Client: What chemical problem does a binder face on the nascent polypeptide-associated complex protein from TACK group archaea?

Consultant: The site is an exposed strand edge, with backbone groups that need hydrogen-bond partners and greasy side chains mixed among glutamines. A binder must suit both. All structures and outcomes here are model predictions, and experiments could disagree.

Client: The target sequence is: MMSRLGVNAKEMSEVKEAVLRTETKEIVIQNPTVTSLEIQGQLIFQIVADSIEEREIQKEEKIVSEAKPQEIPEEDILLVAQQANVSFEEAKKALEETNGDLAQAILMLTSRKG

The starting minibinder is: SNYVNIILVIIDPRGNVKVLIFRPPTVEEAIRELEDRIRRELREYSPEVVETVAEMRRRALEEAIRRANQ

Predicted complex (target, then binder):
Amino acid sequence: MMSRLGVNAKEMSEVKEAVLRTETKEIVIQNPTVTSLEIQGQLIFQIVADSIEEREIQKEEKIVSEAKPQEIPEEDILLVAQQANVSFEEAKKALEETNGDLAQAILMLTSRKG
Amino acid sequence: SNYVNIILVIIDPRGNVKVLIFRPPTVEEAIRELEDRIRRELREYSPEVVETVAEMRRRALEEAIRRANQ
Repeated sequence: MMSRLGVNAKEMSEVKEAVLRTETKEIVIQNPTVTSLEIQGQLIFQIVADSIEEREIQKEEKIVSEAKPQEIPEEDILLVAQQANVSFEEAKKALEETNGDLAQAILMLTSRKG
Repeated sequence: SNYVNIILVIIDPRGNVKVLIFRPPTVEEAIRELEDRIRRELREYSPEVVETVAEMRRRALEEAIRRANQ
């Protein structure tokens, strides 16, 4: 067997983030170790990670563009909390009141900030 | 922790994508299950491709063990 990984494998040290997107979710990997190689027309990526983040993508449902996001993504809550300088719980409530609208939630929180 | 996440993305010449995600509970169990899973999930690929993927995975696990023991 003379097919060796070291012959065709390339480390992609410039990669800071890898994202795998499906119809329903994104898998996000920070600071991955990525190796690529090609064999018999197959392109193979190996991604090694200590942790993997998953995020849901609601908008792939064609009719559900505005319909009822009953769960608010934690990432949106953290973004609002950071931008409005409020607690996680306050950001969550604002997003619930604005039906997941980030801009409206931030405006609401910053206009009442004491 | 000795646990690592390994994701393999295989893209054939037609652009079809297959993704394998491995989250083993222990390194030794991961090596055994990984080899079995690779052979099962990649049966439609040539033996050379299957063996290449298995070797990539084994090397990654061995390197992860080495780093965890430092």

How do they meet?

Consultant: The binder's first strand pairs with the target strand from Leu43 to Ala49, while its second helix lies against target Leu5, Leu37 and Ile39. Each change is made on the template, the best binder so far.

Client: Take p.Val9Leu, p.Asp12His and p.Glu51Met. Val9 pairs with the backbone of target Phe45, Asp12 grazes target Gly41 and Gln42, and Glu51 has no steady contact.

Consultant: This design ranks worse, with no reliable pose. Leucine may crowd the strand pairing, but any of the three changes could be responsible.

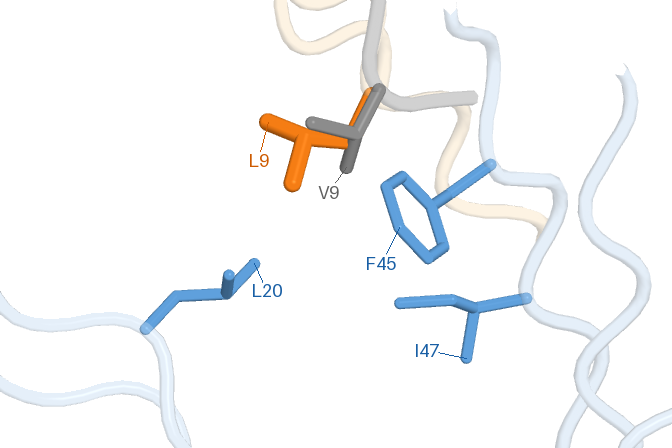
p.Val9Leu near target Leu20, Phe45 and Ile47, with the old side chain gray, the new one orange and target residues blue. Each close-up shows one of several predicted models, with close polar atoms joined by dashes; the text counts only contacts that most of the models share.

Client: What about p.Leu8Asp? Leu8 rests against target Gln46.

Consultant: It is predicted to improve binding and becomes the template. Asp8 only brushes target Phe45 and Gln46, but the pose shifts: binder Leu42 and Tyr45 reach target Ile39, while Ser46 loses its hydrogen bond to target Gln40. The benefit may come from that repositioning.

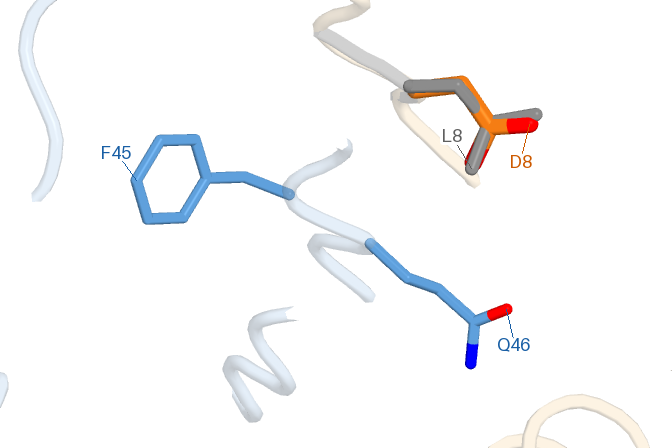
p.Leu8Asp beside target Phe45 and Gln46.

Client: And p.Val9Tyr? Val9 now packs against target Phe45 as well as pairing with it.

Consultant: That ranks far worse, and no dependable complex emerges. The ring is probably too large for a position in the middle of the paired strand.

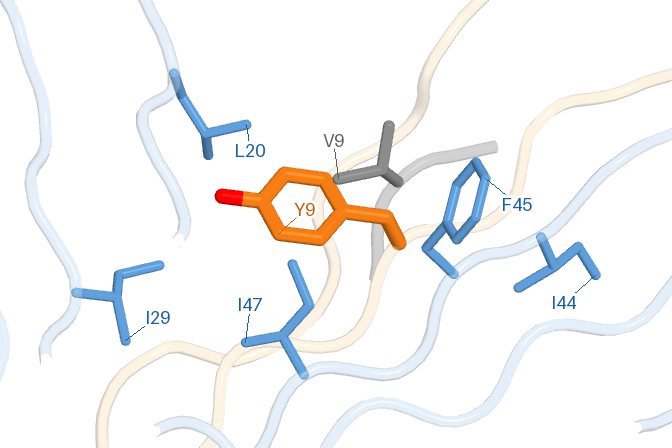
p.Val9Tyr overlaid on the template's pose, near target Leu20, Phe45 and Ile47.

Client: Ile7 touches target Ile29 and Ile47 and pairs with the Ile47 backbone. How does p.Ile7Thr fare?

Consultant: It is predicted to impair binding. Threonine keeps those contacts, though binder Asn5 loses a hydrogen bond to target Ala49. A smaller side chain bearing a hydroxyl likely suits this oily patch less well.

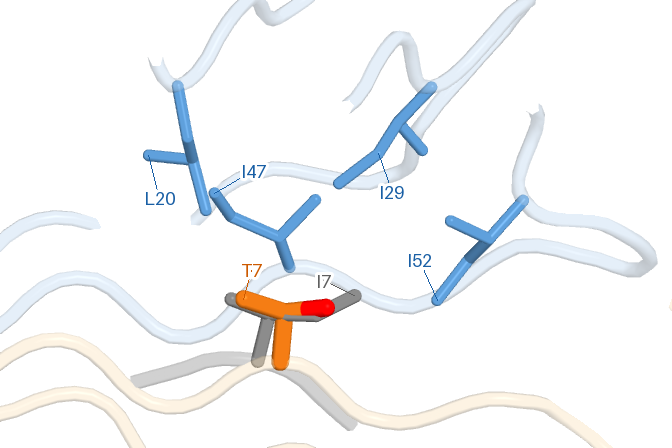
p.Ile7Thr among target Leu20, Ile29, Ile47 and Ile52.

Client: Consider p.Val4Phe, p.Asn5Leu and p.Asp12Glu. Val4 touches target Val48, Asn5 hydrogen-bonds to the backbone of target Ala49 and Asp50, and Asp12 skims target Gly41 and Gln42.

Consultant: The design ranks worse. Phe4 hardly reaches target Ala49, and Glu12 holds nothing steadily. Leu5 keeps the strand pairing and packing on target Ile52, but lacks the amide for those side-chain hydrogen bonds, a plausible part of the cost.

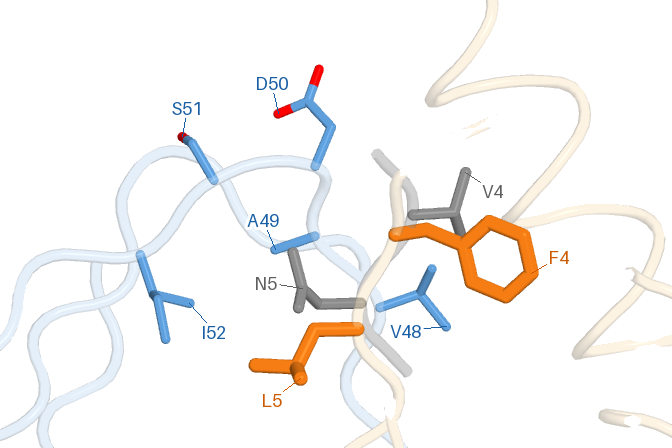
p.Asn5Leu and p.Val4Phe near target Val48, Ala49, Asp50 and Ile52.

Client: What of p.Ile6Met, p.Pro13Ser and p.Val49Phe? Ile6 grazes target Ile47, Pro13 sits on target Gly41 and Gln42, and Val49 meets target Leu5 and Val7.

Consultant: Together they rank far worse and leave no trustworthy pose. Added bulk at 49 or a looser loop at 13 could matter, but the effects cannot be separated.

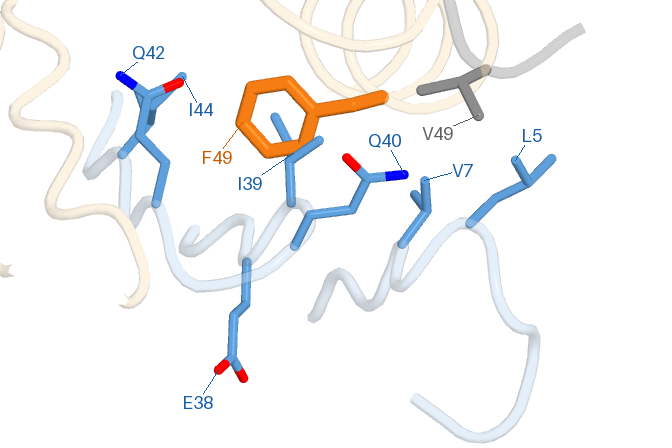
p.Val49Phe overlaid on the template's pose, near target Leu5, Val7 and Ile39.

Client: Suppose we take p.Ile6Val, p.Ile7Met and p.Met56Ile. Ile6 brushes target Ile47, Ile7 lies on target Ile29 and Ile47, and Met56 touches target Ala9.

Consultant: This is predicted to impair binding. Yet Val6 gains target Val48, Met7 adds target Leu20, and Ile56 adds target Leu37. The contacts do not explain the result.

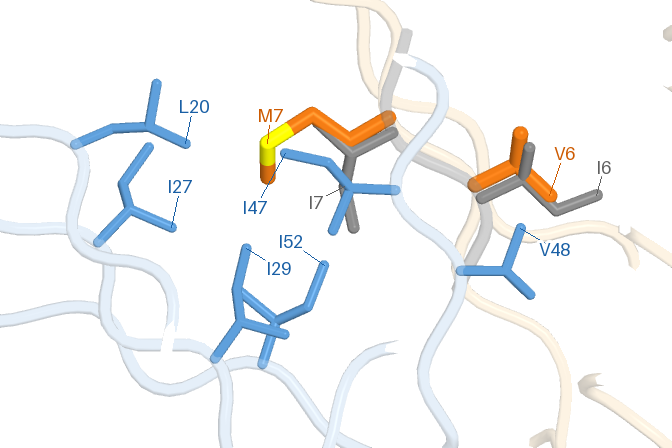
p.Ile7Met and p.Ile6Val near target Leu20, Ile29, Ile47 and Val48.

Client: How about p.Asp8Met, p.Val19Ser and p.Arg57Asn? Asp8 skims target Phe45 and Gln46, and Val19 skims target Leu20. Arg57 packs on target Leu37 and Gln46, hydrogen-bonding to the latter.

Consultant: That ranks worse. Met8 finds target Ile44, Ser19 has no steady partner, and Asn57 keeps only a backbone hydrogen bond to target Gln46. Binder Ile11 also leaves target Leu43. Serine might weaken the binder's own sheet, though no change is isolated.

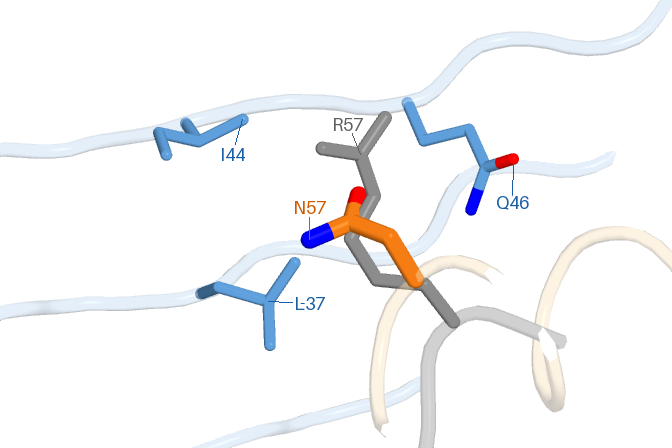
p.Arg57Asn near target Leu37, Ile44 and Gln46.

Client: And p.Arg23Thr, p.Leu34Phe and p.Arg57Tyr? Arg23 grazes target Ile52, Leu34 grazes target Gln46, and Arg57 holds target Leu37 and Gln46.

Consultant: The combination is predicted to impair binding. Thr23 loses touch, Phe34 remains marginal, and Tyr57 packs on target Gln46 without a hydrogen bond. Binder Val9 stops packing on target Phe45, so the new rings may disturb the fit.

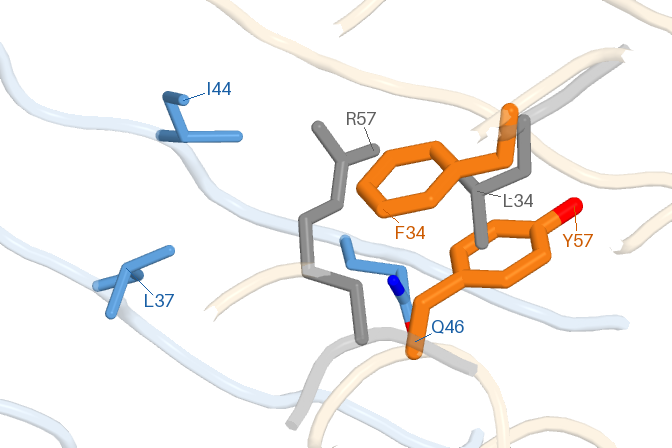
p.Arg57Tyr and p.Leu34Phe near target Leu37, Ile44 and Gln46.

Client: What happens with p.Ile6Phe, p.Val9Thr and p.Arg57Gln? Ile6 brushes target Ile47, Val9 lies against target Phe45, and Arg57 has the same contacts as before.

Consultant: The design ranks far worse and cannot be placed with confidence. Threonine keeps valine's shape but adds polarity, so position 9 may need to be both compact and nonpolar. The other changes could also contribute.

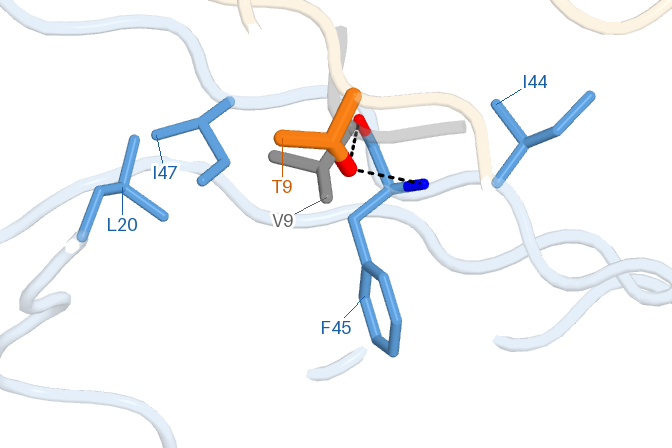
p.Val9Thr near target Leu20, Ile44, Phe45 and Ile47.

Client: Then p.Ile6Ala alone? Ile6 makes just that light contact with target Ile47.

Consultant: It ranks far worse, with no credible pose. So faint a contact hardly accounts for this. Isoleucine favors strands more than alanine does, and may support the binder's own fold.

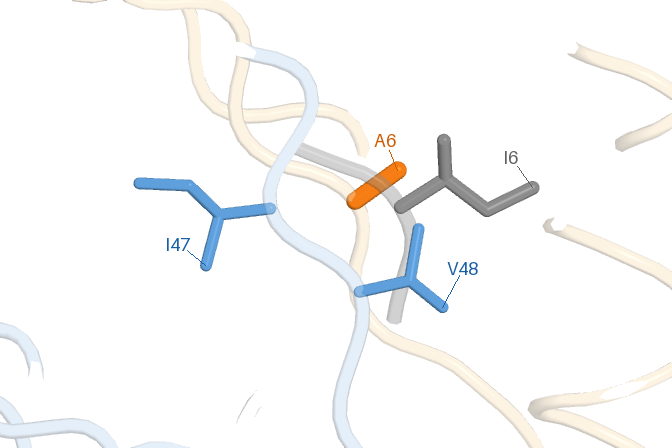
p.Ile6Ala beside target Ile47 and Val48.

Client: Binder Glu48 only just reaches target Leu5. What does p.Glu48Val do?

Consultant: It is predicted to improve binding greatly and becomes the template. Val48 packs on target Ile39 and Gln40, probably covering that surface more comfortably than a carboxylate could. The pose shifts too: Ile7 trades packing on target Ile47 for Leu20, and Asp8 hydrogen-bonds to target Gln46.

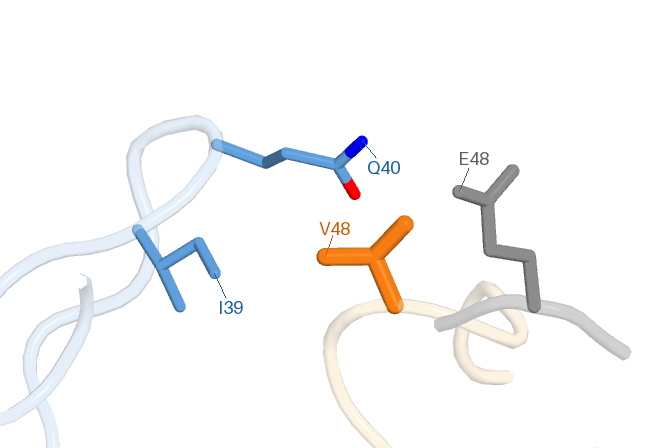
p.Glu48Val by target Ile39 and Gln40, with the earlier binder superimposed.

Client: Take p.Ser46His, p.Val48Tyr and p.Glu55Arg. Ser46 hydrogen-bonds to target Gln40, Val48 covers target Ile39 and Gln40, and Glu55 touches target Met2.

Consultant: This ranks far worse. His46 and Tyr48 both lean on target Gln40, but the hydrogen bond and the Ile39 contact are gone, and Arg55 merely grazes target Leu5. The corner seems better suited to small side chains.

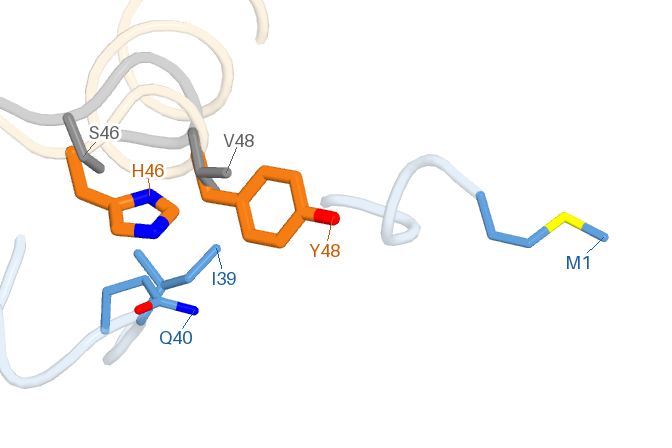
p.Val48Tyr and p.Ser46His near target Met1, Ile39 and Gln40.

Client: What about p.Asp8Ala, p.Arg23Phe and p.Tyr45Phe? Asp8 hydrogen-bonds to target Gln46, Arg23 rests on target Ile52, and Tyr45 on target Gln42.

Consultant: They are predicted to impair binding severely, leaving the pose uncertain. Each removes a polar group, but which loss matters is unresolved.

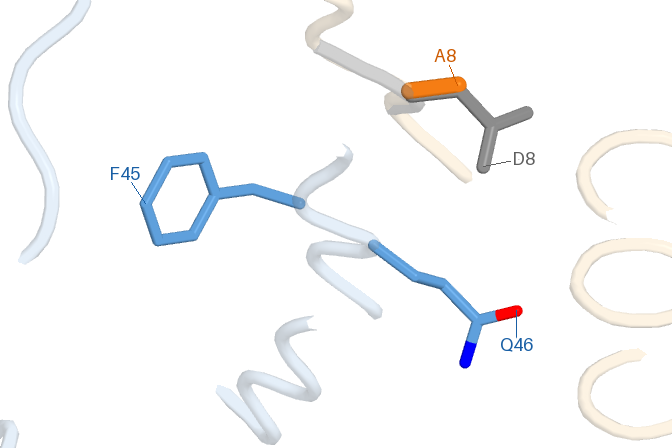
p.Asp8Ala beside target Phe45 and Gln46.

Client: And p.Ile7Met, p.Ile11His and p.Arg67Met? Ile7 packs on target Leu20, Ile29 and Ile52. Ile11 pairs with target Leu43 and touches target Phe45, while Arg67 has no steady partner.

Consultant: The design ranks far worse, without a convincing pose. Met7 kept a pose on an earlier template, so suspicion leans toward the polar histidine beside target Phe45, though that is unproven.

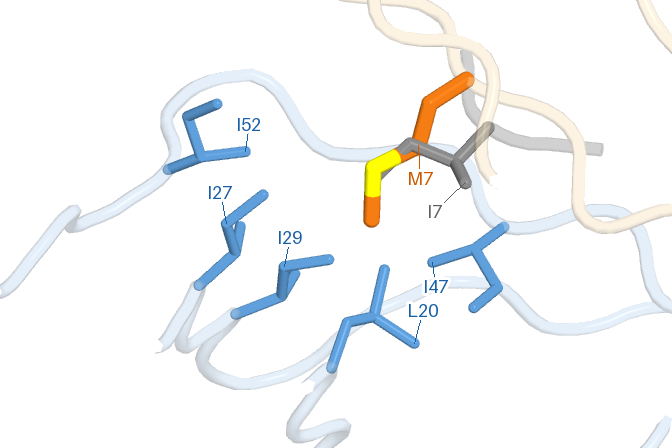
p.Ile7Met among target Leu20, Ile29, Ile47 and Ile52.

Client: Consider p.Val27Arg, p.Asp36Ser and p.Arg57Gly. Val27 and Asp36 make no steady target contact, and Arg57 now just skims target Gln46.

Consultant: This ranks better, and all three changes enter the template. None gains a contact, and Asp8 loses its hydrogen bond to target Gln46. The interface offers no explanation, so the effect may lie within the binder.

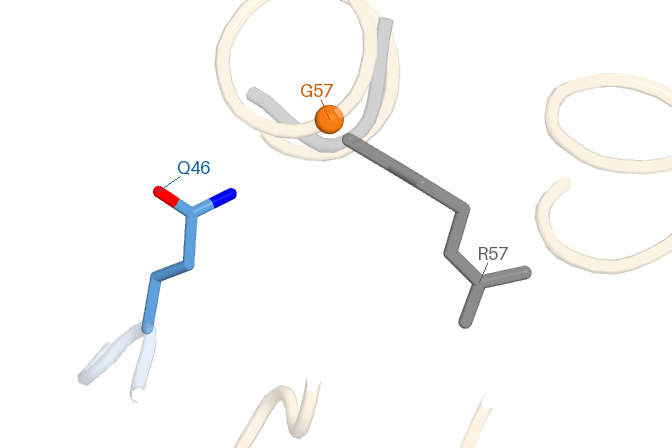
p.Arg57Gly beside target Gln46.

Client: How do p.Asp8Phe, p.Thr52Val and p.Arg59Glu fare? Asp8 brushes target Phe45 and Gln46, Thr52 packs on target Leu37 and Ile39, and Arg59 grazes target Leu5.

Consultant: The design ranks about the same, so the template stays. Phe8 lies on target Gln46, Val52 meets target Met2, Leu5 and Leu37, and Glu59 skims target Met1 and Met2. Binder Ile11 leaves target Phe45, so gains and losses may cancel.

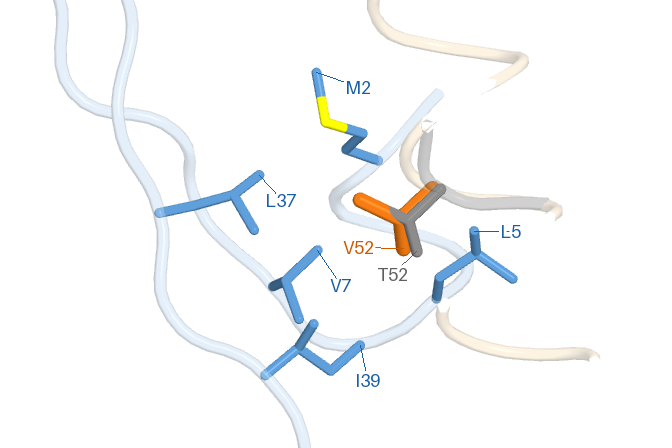
p.Thr52Val near target Met2, Leu5, Leu37 and Ile39.

Client: What about p.Ile7Arg? Ile7 sits against target Leu20 and Ile29 and pairs with target Ile47.

Consultant: It is predicted to impair binding severely, and no reliable pose remains. Burying a long, charged side chain among those hydrocarbons is probably too costly.

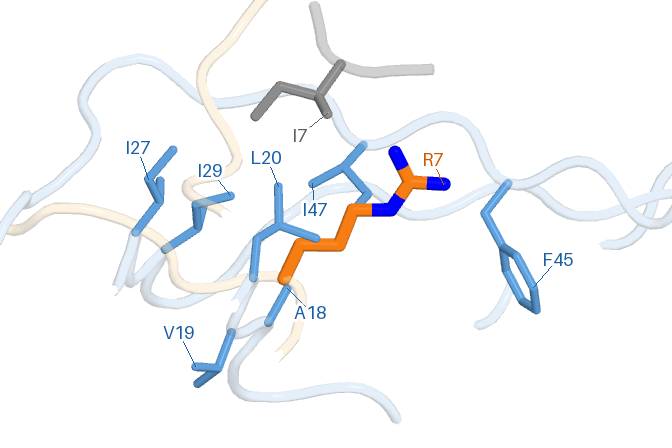
p.Ile7Arg overlaid on the template's pose, near target Leu20, Ile29 and Ile47.

Client: And p.Tyr45Leu? Tyr45 makes only light contact with target Gln42.

Consultant: It ranks worse. Leu45 has no steady target contact, and binder Ile7 loses target Leu20. The tyrosine may help position the binder indirectly.

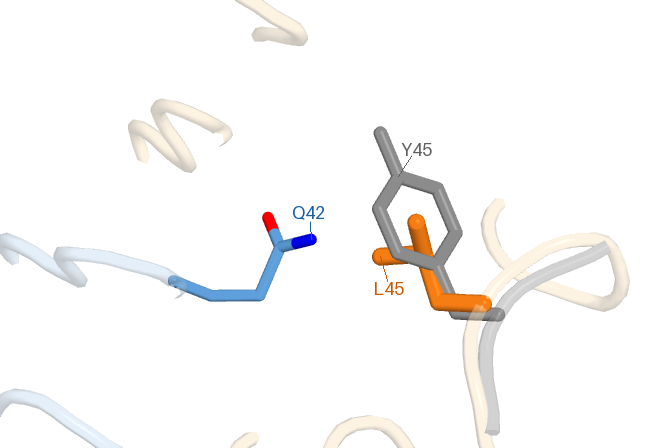
p.Tyr45Leu beside target Gln42.

Client: Which design is best overall?

Consultant: The one carrying p.Leu8Asp, p.Val27Arg, p.Asp36Ser, p.Glu48Val and p.Arg57Gly. It ranks far better than the start, and its interface is predicted with confidence.

Its sequence is: SNYVNIIDVIIDPRGNVKVLIFRPPTREEAIRELESRIRRELREYSPVVVETVAEMGRRALEEAIRRANQ

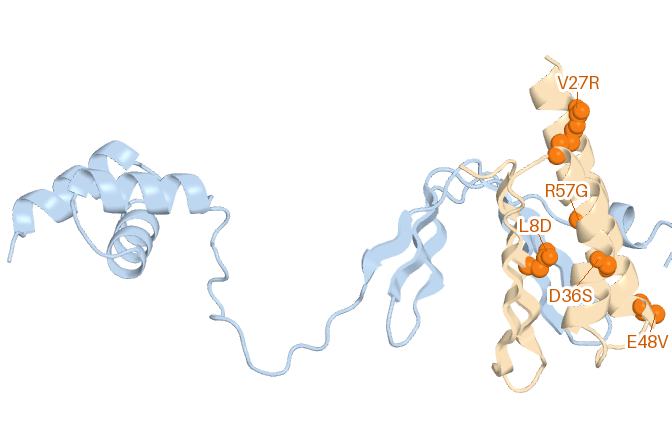
The final complex, with the target pale blue, the binder pale orange and side chains that differ from the start as orange spheres.

Client: So what does this target want from a binder?

Consultant: The predictions favor a strand whose positions 5, 7, 9 and 11 pair with target Ala49, Ile47, Phe45 and Leu43. They favor isoleucine at 7 against target Leu20 and Ile29, compact valine at 9, and isoleucine at 6 despite its modest contact. Asn5, bonding to the target backbone, and Ile11, on target Phe45, look worth keeping, although they were changed only in combinations. At 8, aspartate is preferred to leucine, with no clear need for its hydrogen bond.

On the helix side, they favor a small hydrophobic residue at 48 over target Ile39, with Ser46 bonding to target Gln40 and Tyr45 retained nearby. Thr52 and Met56 cover target Leu37, and Met56 also reaches target Leu5 and Ile44. They argue against polarity or charge at 7, a large ring at 9, alanine at 6 and, less certainly, bulky residues around target Gln40.